The starting design was a nanobody directed at succinate dehydrogenase from Paracoccaceae, possibly a single domain of it.

Target: MTRTIFISLLVLTLTACNLAQDTANTIARDQARGVINGIVAERFPGINAAPVTDCVVDNASAQEILTVARAALVGVTDQTVTTVTGILQRPDTVRCIAENALTSLEDFA

Starting nanobody: EVQLVESGGGLVQAGGSLRLSCVASGITSSLYFMAWYRQPPGNERDWVATIMFPRTKYADSVKGRFTVSRDNAKNTLYLQMNSLEPEDTATYYCWDLLNDIWGQGTLVTVSS

All structures and effects were computed by comparing predicted complexes, and none was measured. Numbering ran sequentially along each chain, without an antibody scheme, and every substitution was in the binder.

The binder sat around target residues Arg43 to Ile47 and against neighbouring helices. Its Phe33, Met52 and Leu97 packed on target Phe44, while framework Tyr37 and Trp47 met target Pro45. Binder Thr50 and Lys57 hydrogen-bonded to the target backbone, and CDR3 reached target Arg43, Leu88 and Gln89.

The first candidate combined p.Phe53Val and p.Asp100Gly. In CDR2, Phe53 had grazed target Leu102, and in CDR3, Asp100 had formed a salt bridge with target Arg43. The variant was predicted to associate less readily than the starting design, which remained the lead. No reliable pose emerged, and neither substitution could be singled out.

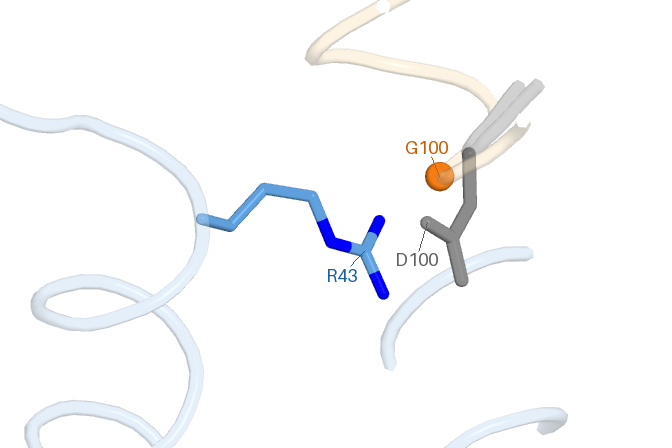
p.Asp100Gly beside target Arg43, with the old side chain gray, the new one orange and target residues blue. Throughout, dashed lines are the polar contacts of just the one model drawn; the text counts only contacts that most of the models share.

Next came p.Arg55Asn and p.Leu97Ile. Arg55 had rested on target Leu102, while Leu97 had packed on target Phe44 and bonded through its backbone to target Arg43. The pair shifted predicted binding favorably and was carried forward. Both positions kept their contacts, and Ile97 added packing on Arg43, although binder Asp100 lost its salt bridge. The branched isoleucine may have fitted better, but its contribution was not isolated.

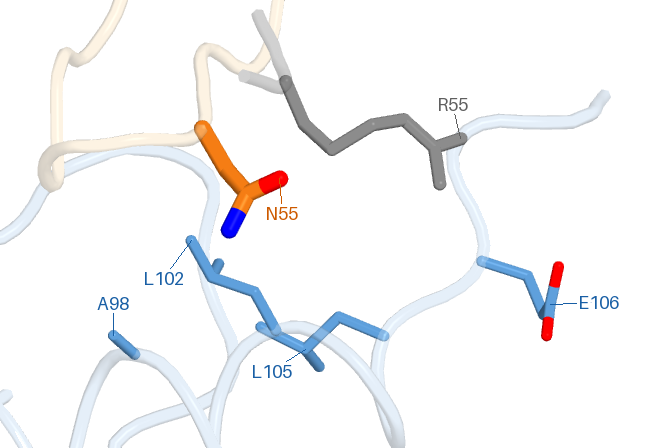
p.Arg55Asn near target Ala98, Leu102, Leu105 and Glu106.

Another candidate carried p.Phe33His and p.Ile97Val. Phe33, in CDR1, had lain against target Phe44, Leu88, Val94 and Ile97, and the binder's own Ile97 against target Arg43 and Phe44. Modelled binding was reduced. Val97 kept those partners, but His33 left target Val94 and Ile97, despite hydrogen-bonding to the Leu88 backbone. A polar ring probably suited this greasy patch less well.

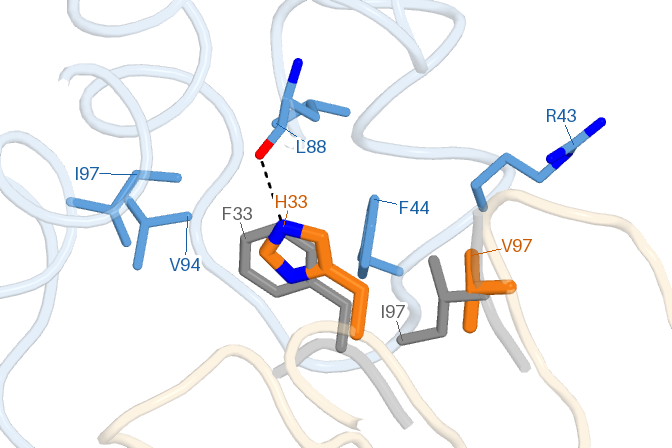
p.Phe33His and p.Ile97Val among target Arg43, Phe44, Leu88, Val94 and Ile97.

p.Leu98Val was assessed with p.Asp100Gly. Leu98 had packed on target Thr85, Leu88 and Gln89 and bonded through its backbone to target Arg43, which Asp100 now only brushed. The binder outperformed the current lead in prediction and replaced it. Val98 kept the backbone bond and the Gln89 contact, binder Ala35 reached target Pro45, and binder Trp95 gained a hydrogen bond to the Arg43 backbone. The smaller residues may together have let CDR3 settle more closely.

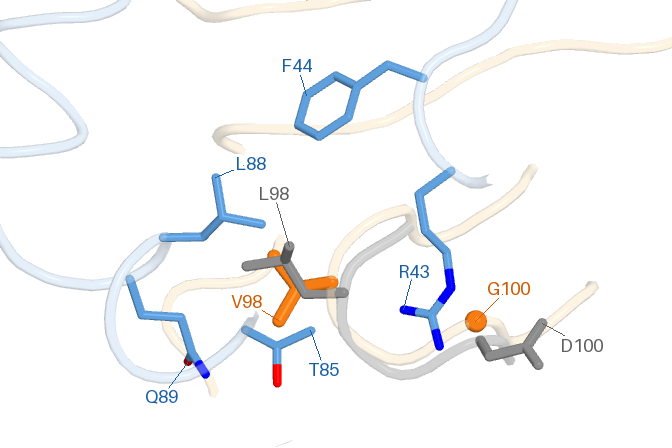
p.Leu98Val and p.Asp100Gly near target Arg43, Thr85, Leu88 and Gln89.

p.Ser29His and p.Ile97Glu followed. Ser29, in CDR1, had no lasting target contact, whereas Ile97 lay on target Arg43 and Phe44. This variant was expected to associate far less readily than the current lead. It found no dependable pose. Placing a charge against Phe44 was a plausible cost, even with an arginine nearby.

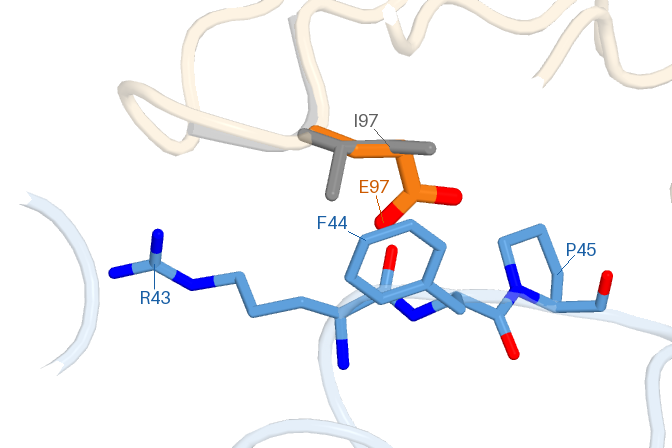
p.Ile97Glu overlaid on the lead's pose, with target Arg43, Phe44 and Pro45.

p.Thr56Asn was paired with p.Gly100Tyr. Thr56, in CDR2, had stayed clear of the target, and Gly100 had skimmed target Arg43. Together they shifted computed binding very unfavorably. Asn56 remained out of contact and Tyr100 packed on Arg43, but the new contacts of binder Ala35 and Trp95 disappeared. The ring may have prevented the loop from seating closely.

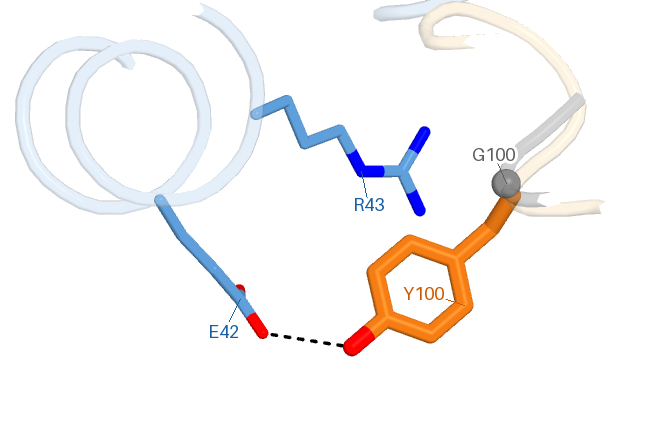
p.Gly100Tyr beside target Glu42 and Arg43.

p.Val98Gln replaced a residue that packed on target Gln89 and made a backbone bond to target Arg43. Predicted binding was greatly reduced. The pose shifted, and Gln98 traded both contacts for a hydrogen bond to the backbone of target Leu88. The longer, polar side chain apparently drew the binder out of position.

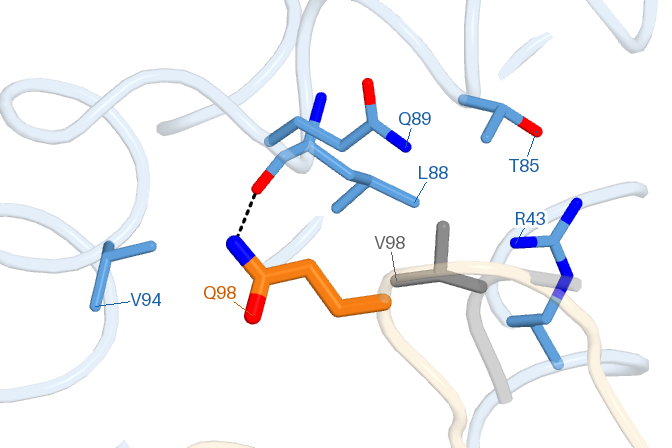
p.Val98Gln among target Arg43, Thr85, Leu88, Gln89 and Val94.

p.Met52Val was assessed with p.Ile97Gln. Met52, in CDR2, had touched target Phe44, Ile47, Ile97 and Leu105, and binder Ile97 had touched target Arg43 and Phe44. The modelled binder fell far short of the current lead. Val52 retained only Ile47, while Gln97 kept its partners and added target Pro45. Valine may have been too short, and glutamine too polar, for the surface around Phe44.

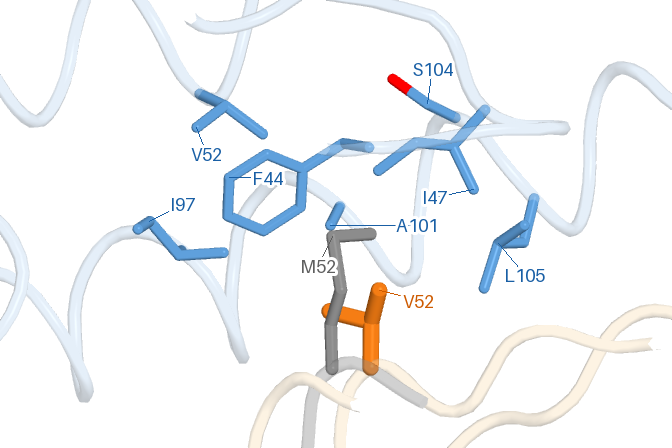
p.Met52Val near target Phe44, Ile47, Ile97 and Leu105.

p.Phe53Gly removed a ring that had lightly touched target Ala98. The variant was predicted to associate less readily than the current lead. Gly53 made no stable contact, and binder residues 33, 50 and 52 each lost a hydrophobic partner, although contacts appeared elsewhere. The phenylalanine may have helped hold CDR2 in shape, a job poorly suited to flexible glycine.

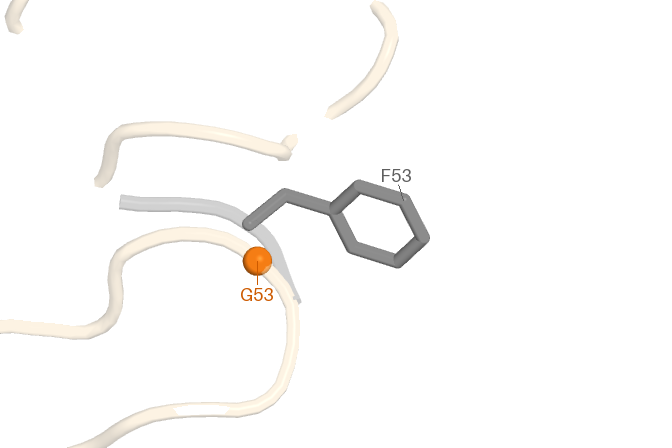
p.Phe53Gly, with no target residue near enough to be drawn.

p.Ser29Ala came with p.Ile97Asn. Ser29 had no steady partner, and Ile97 had packed on target Arg43 and Phe44. The pair moved predicted binding sharply downward. Ala29 stayed out of contact, while Asn97 hydrogen-bonded to the Arg43 backbone but no longer packed on that residue. The bond probably did not repay the loss of a hydrophobic side chain.

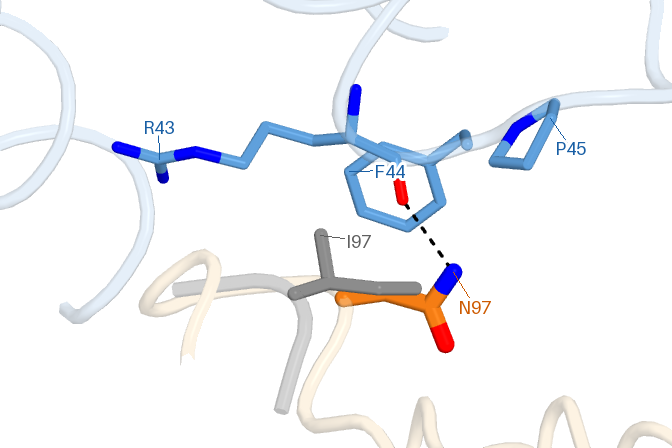
p.Ile97Asn beside target Arg43, Phe44 and Pro45.

p.Lys57Asn and p.Ile97Trp were applied together. Lys57, in CDR2, had hydrogen-bonded to the backbone of target Gly46 and leaned on target Ile47 and Leu105, while Ile97 sat on target Arg43 and Phe44. Expected binding was much reduced. No pose could be trusted, so the shorter reach at 57 and the added bulk at 97 both remained possible causes.

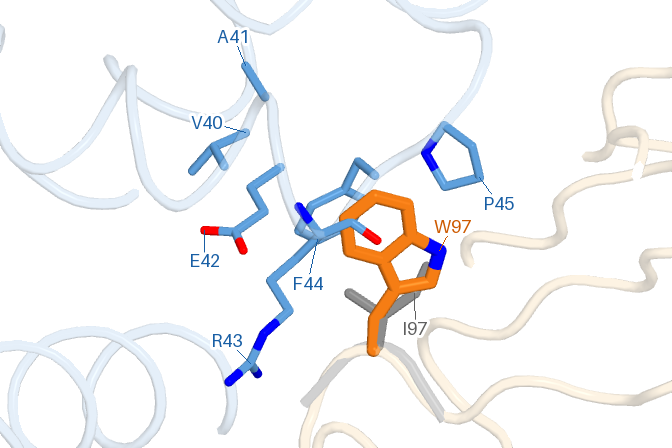
p.Ile97Trp overlaid on the lead's pose, with target Val40 through Pro45.

p.Asn99Trp was assessed at a CDR3 position that had only brushed target Arg43. The binder underperformed the current lead by a wide predicted margin. Trp99 merely grazed target Arg43 and Gln89, while binder Phe33 lost target Leu88 and binder Met52 lost target Ile97. The large ring seemed to disturb existing packing while adding little.

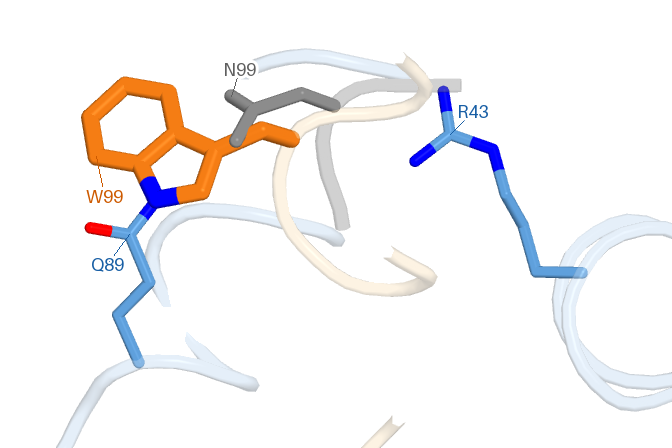
p.Asn99Trp with target Arg43 and Gln89.

p.Met52Ile was combined with p.Ile97Gln. Both original residues had packed on target Phe44, with Met52 also reaching target Ile47, Ile97 and Leu105. The variant was computed to associate far less readily than the current lead. Ile52 touched only target Ile47 and Ala101, and Gln97 again spread onto target Pro45. This candidate could not separate the two effects.

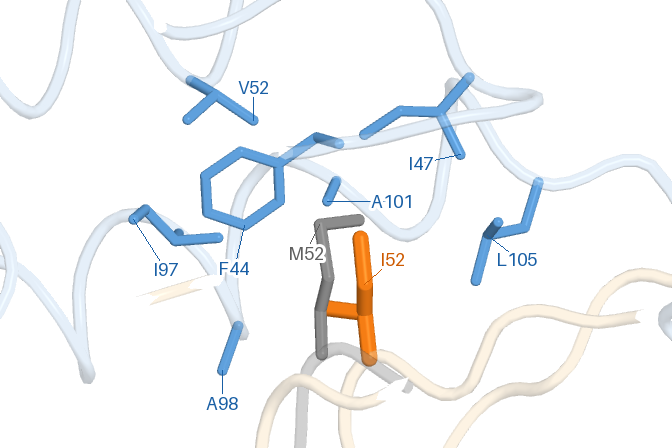
p.Met52Ile near target Phe44, Ile47, Ile97, Ala101 and Leu105.

p.Met52Ile was then placed alone in the current lead, replacing the same methionine among those hydrophobic target residues. It shifted predicted binding favorably and was retained. Ile52 packed on target Phe44, Ile97 and Leu102, and binder Lys57 also reached Leu102. A stiffer, branched side chain may have fitted this patch more snugly. The result also pointed to Gln97 as the liability in the preceding pair.

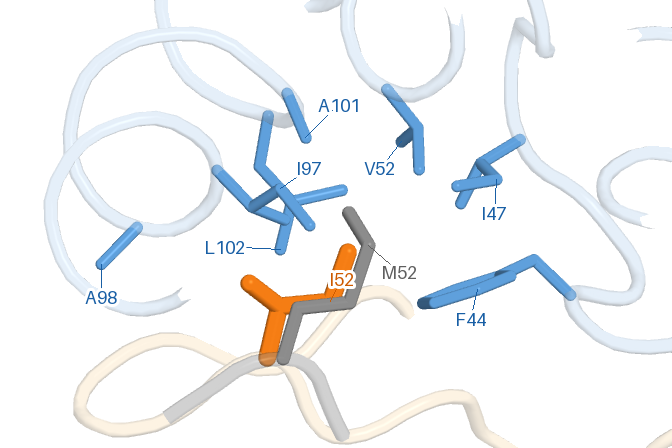
p.Met52Ile among target Phe44, Ile47, Ile97, Ala101 and Leu102.

p.Lys57His accompanied p.Ile97Trp. Lys57 had bonded to the backbone of target Gly46 and touched target Leu102, and Ile97 had rested on target Arg43 and Phe44. Modelled binding was strongly reduced. The binder took a different pose, with His57 on target Gln89 and Val94, and Trp97 on target Ile97, Asn100 and Ala101. The original arrangement apparently could not accommodate the pair.

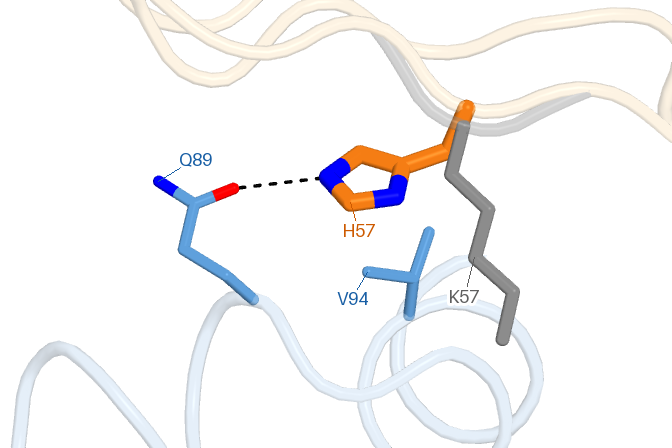
p.Lys57His with target Gln89 and Val94, the earlier binder overlaid on the variant's pose.

p.Thr28Gly was assessed with p.Val98Leu. Thr28, in CDR1, had grazed target Gln89, which Val98 packed against. The binder was predicted to perform far below the current lead. Gly28 lost its contact, while Leu98 kept the backbone bond to target Arg43 and added packing on target Leu88. These contacts did not explain so large a drop.

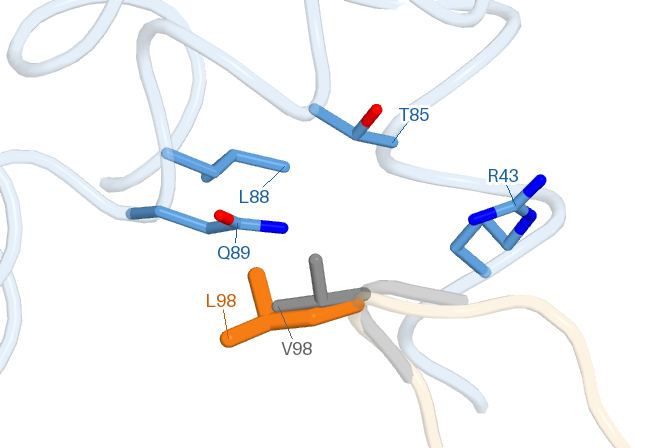
p.Val98Leu near target Arg43, Thr85, Leu88 and Gln89.

p.Ile97Trp was tested by itself, again replacing the isoleucine on target Arg43 and Phe44. The variant was expected to associate far less readily than the current lead. It gave no credible pose. Tryptophan here was therefore damaging in the model without any change at 57, probably because it was too bulky.

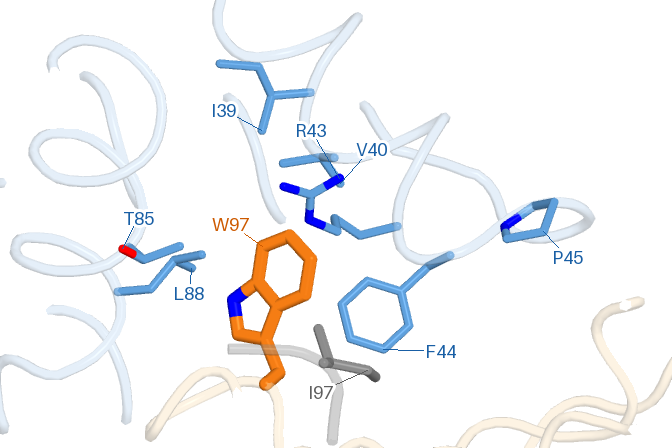
p.Ile97Trp among target Val40, Arg43, Phe44, Pro45 and Leu88.

p.Val98Phe altered the residue that touched target Gln89 and bonded to target Arg43. It shifted predicted binding very unfavorably. The pose was uncertain, but together with the glutamine and leucine candidates, the result suggested little room for anything longer than valine.

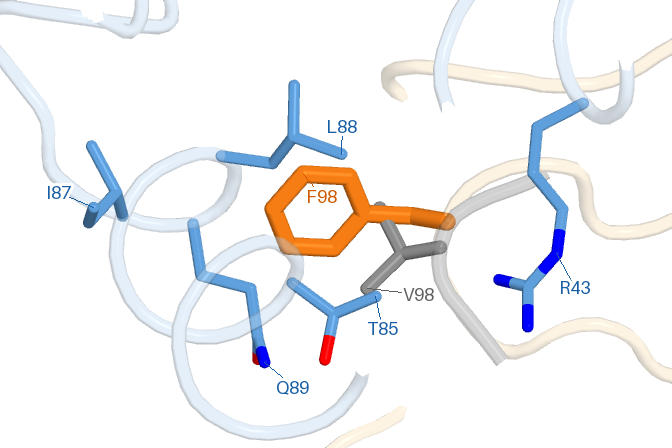
p.Val98Phe overlaid on the lead's pose, with target Arg43, Thr85, Leu88 and Gln89.

The best design carried p.Met52Ile, p.Arg55Asn, p.Leu97Ile, p.Leu98Val and p.Asp100Gly. Its interface was modelled with confidence, and its predicted binding was far better than that of the starting design.

Final nanobody: EVQLVESGGGLVQAGGSLRLSCVASGITSSLYFMAWYRQPPGNERDWVATIIFPNTKYADSVKGRFTVSRDNAKNTLYLQMNSLEPEDTATYYCWDIVNGIWGQGTLVTVSS

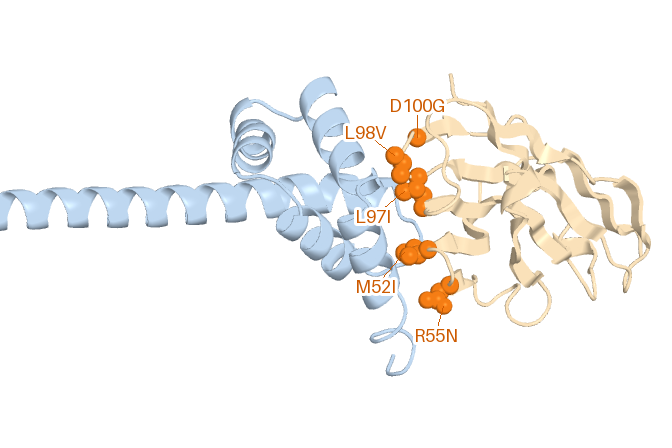
The final complex, with the target pale blue, the binder pale orange and the substituted side chains as orange spheres.

Overall, the predictions favored hydrophobic cover for target Phe44, supplied by binder Phe33, Ile52 and Ile97, with the first two extending onto the target helices. Binder Ala35, Tyr37 and Trp47 enclosed target Pro45, and Thr50 and Lys57 hydrogen-bonded to the target backbone at Pro45 and Gly46. Target Arg43 was held by binder Trp95 and the backbone of residues 97 and 98, with no need for a salt bridge. A compact CDR3 was preferred, with Val98 and Gly100, although those two arrived together.

The predictions argued against large aromatic residues at binder positions 97 to 99, glutamine at 98 and glycine at 53. Polar or charged residues at 97, histidine at 33 and tyrosine at 100 also fared poorly, though only in paired substitutions. Medium-sized, branched hydrophobic side chains that preserved the backbone hydrogen bonds were favored over added bulk.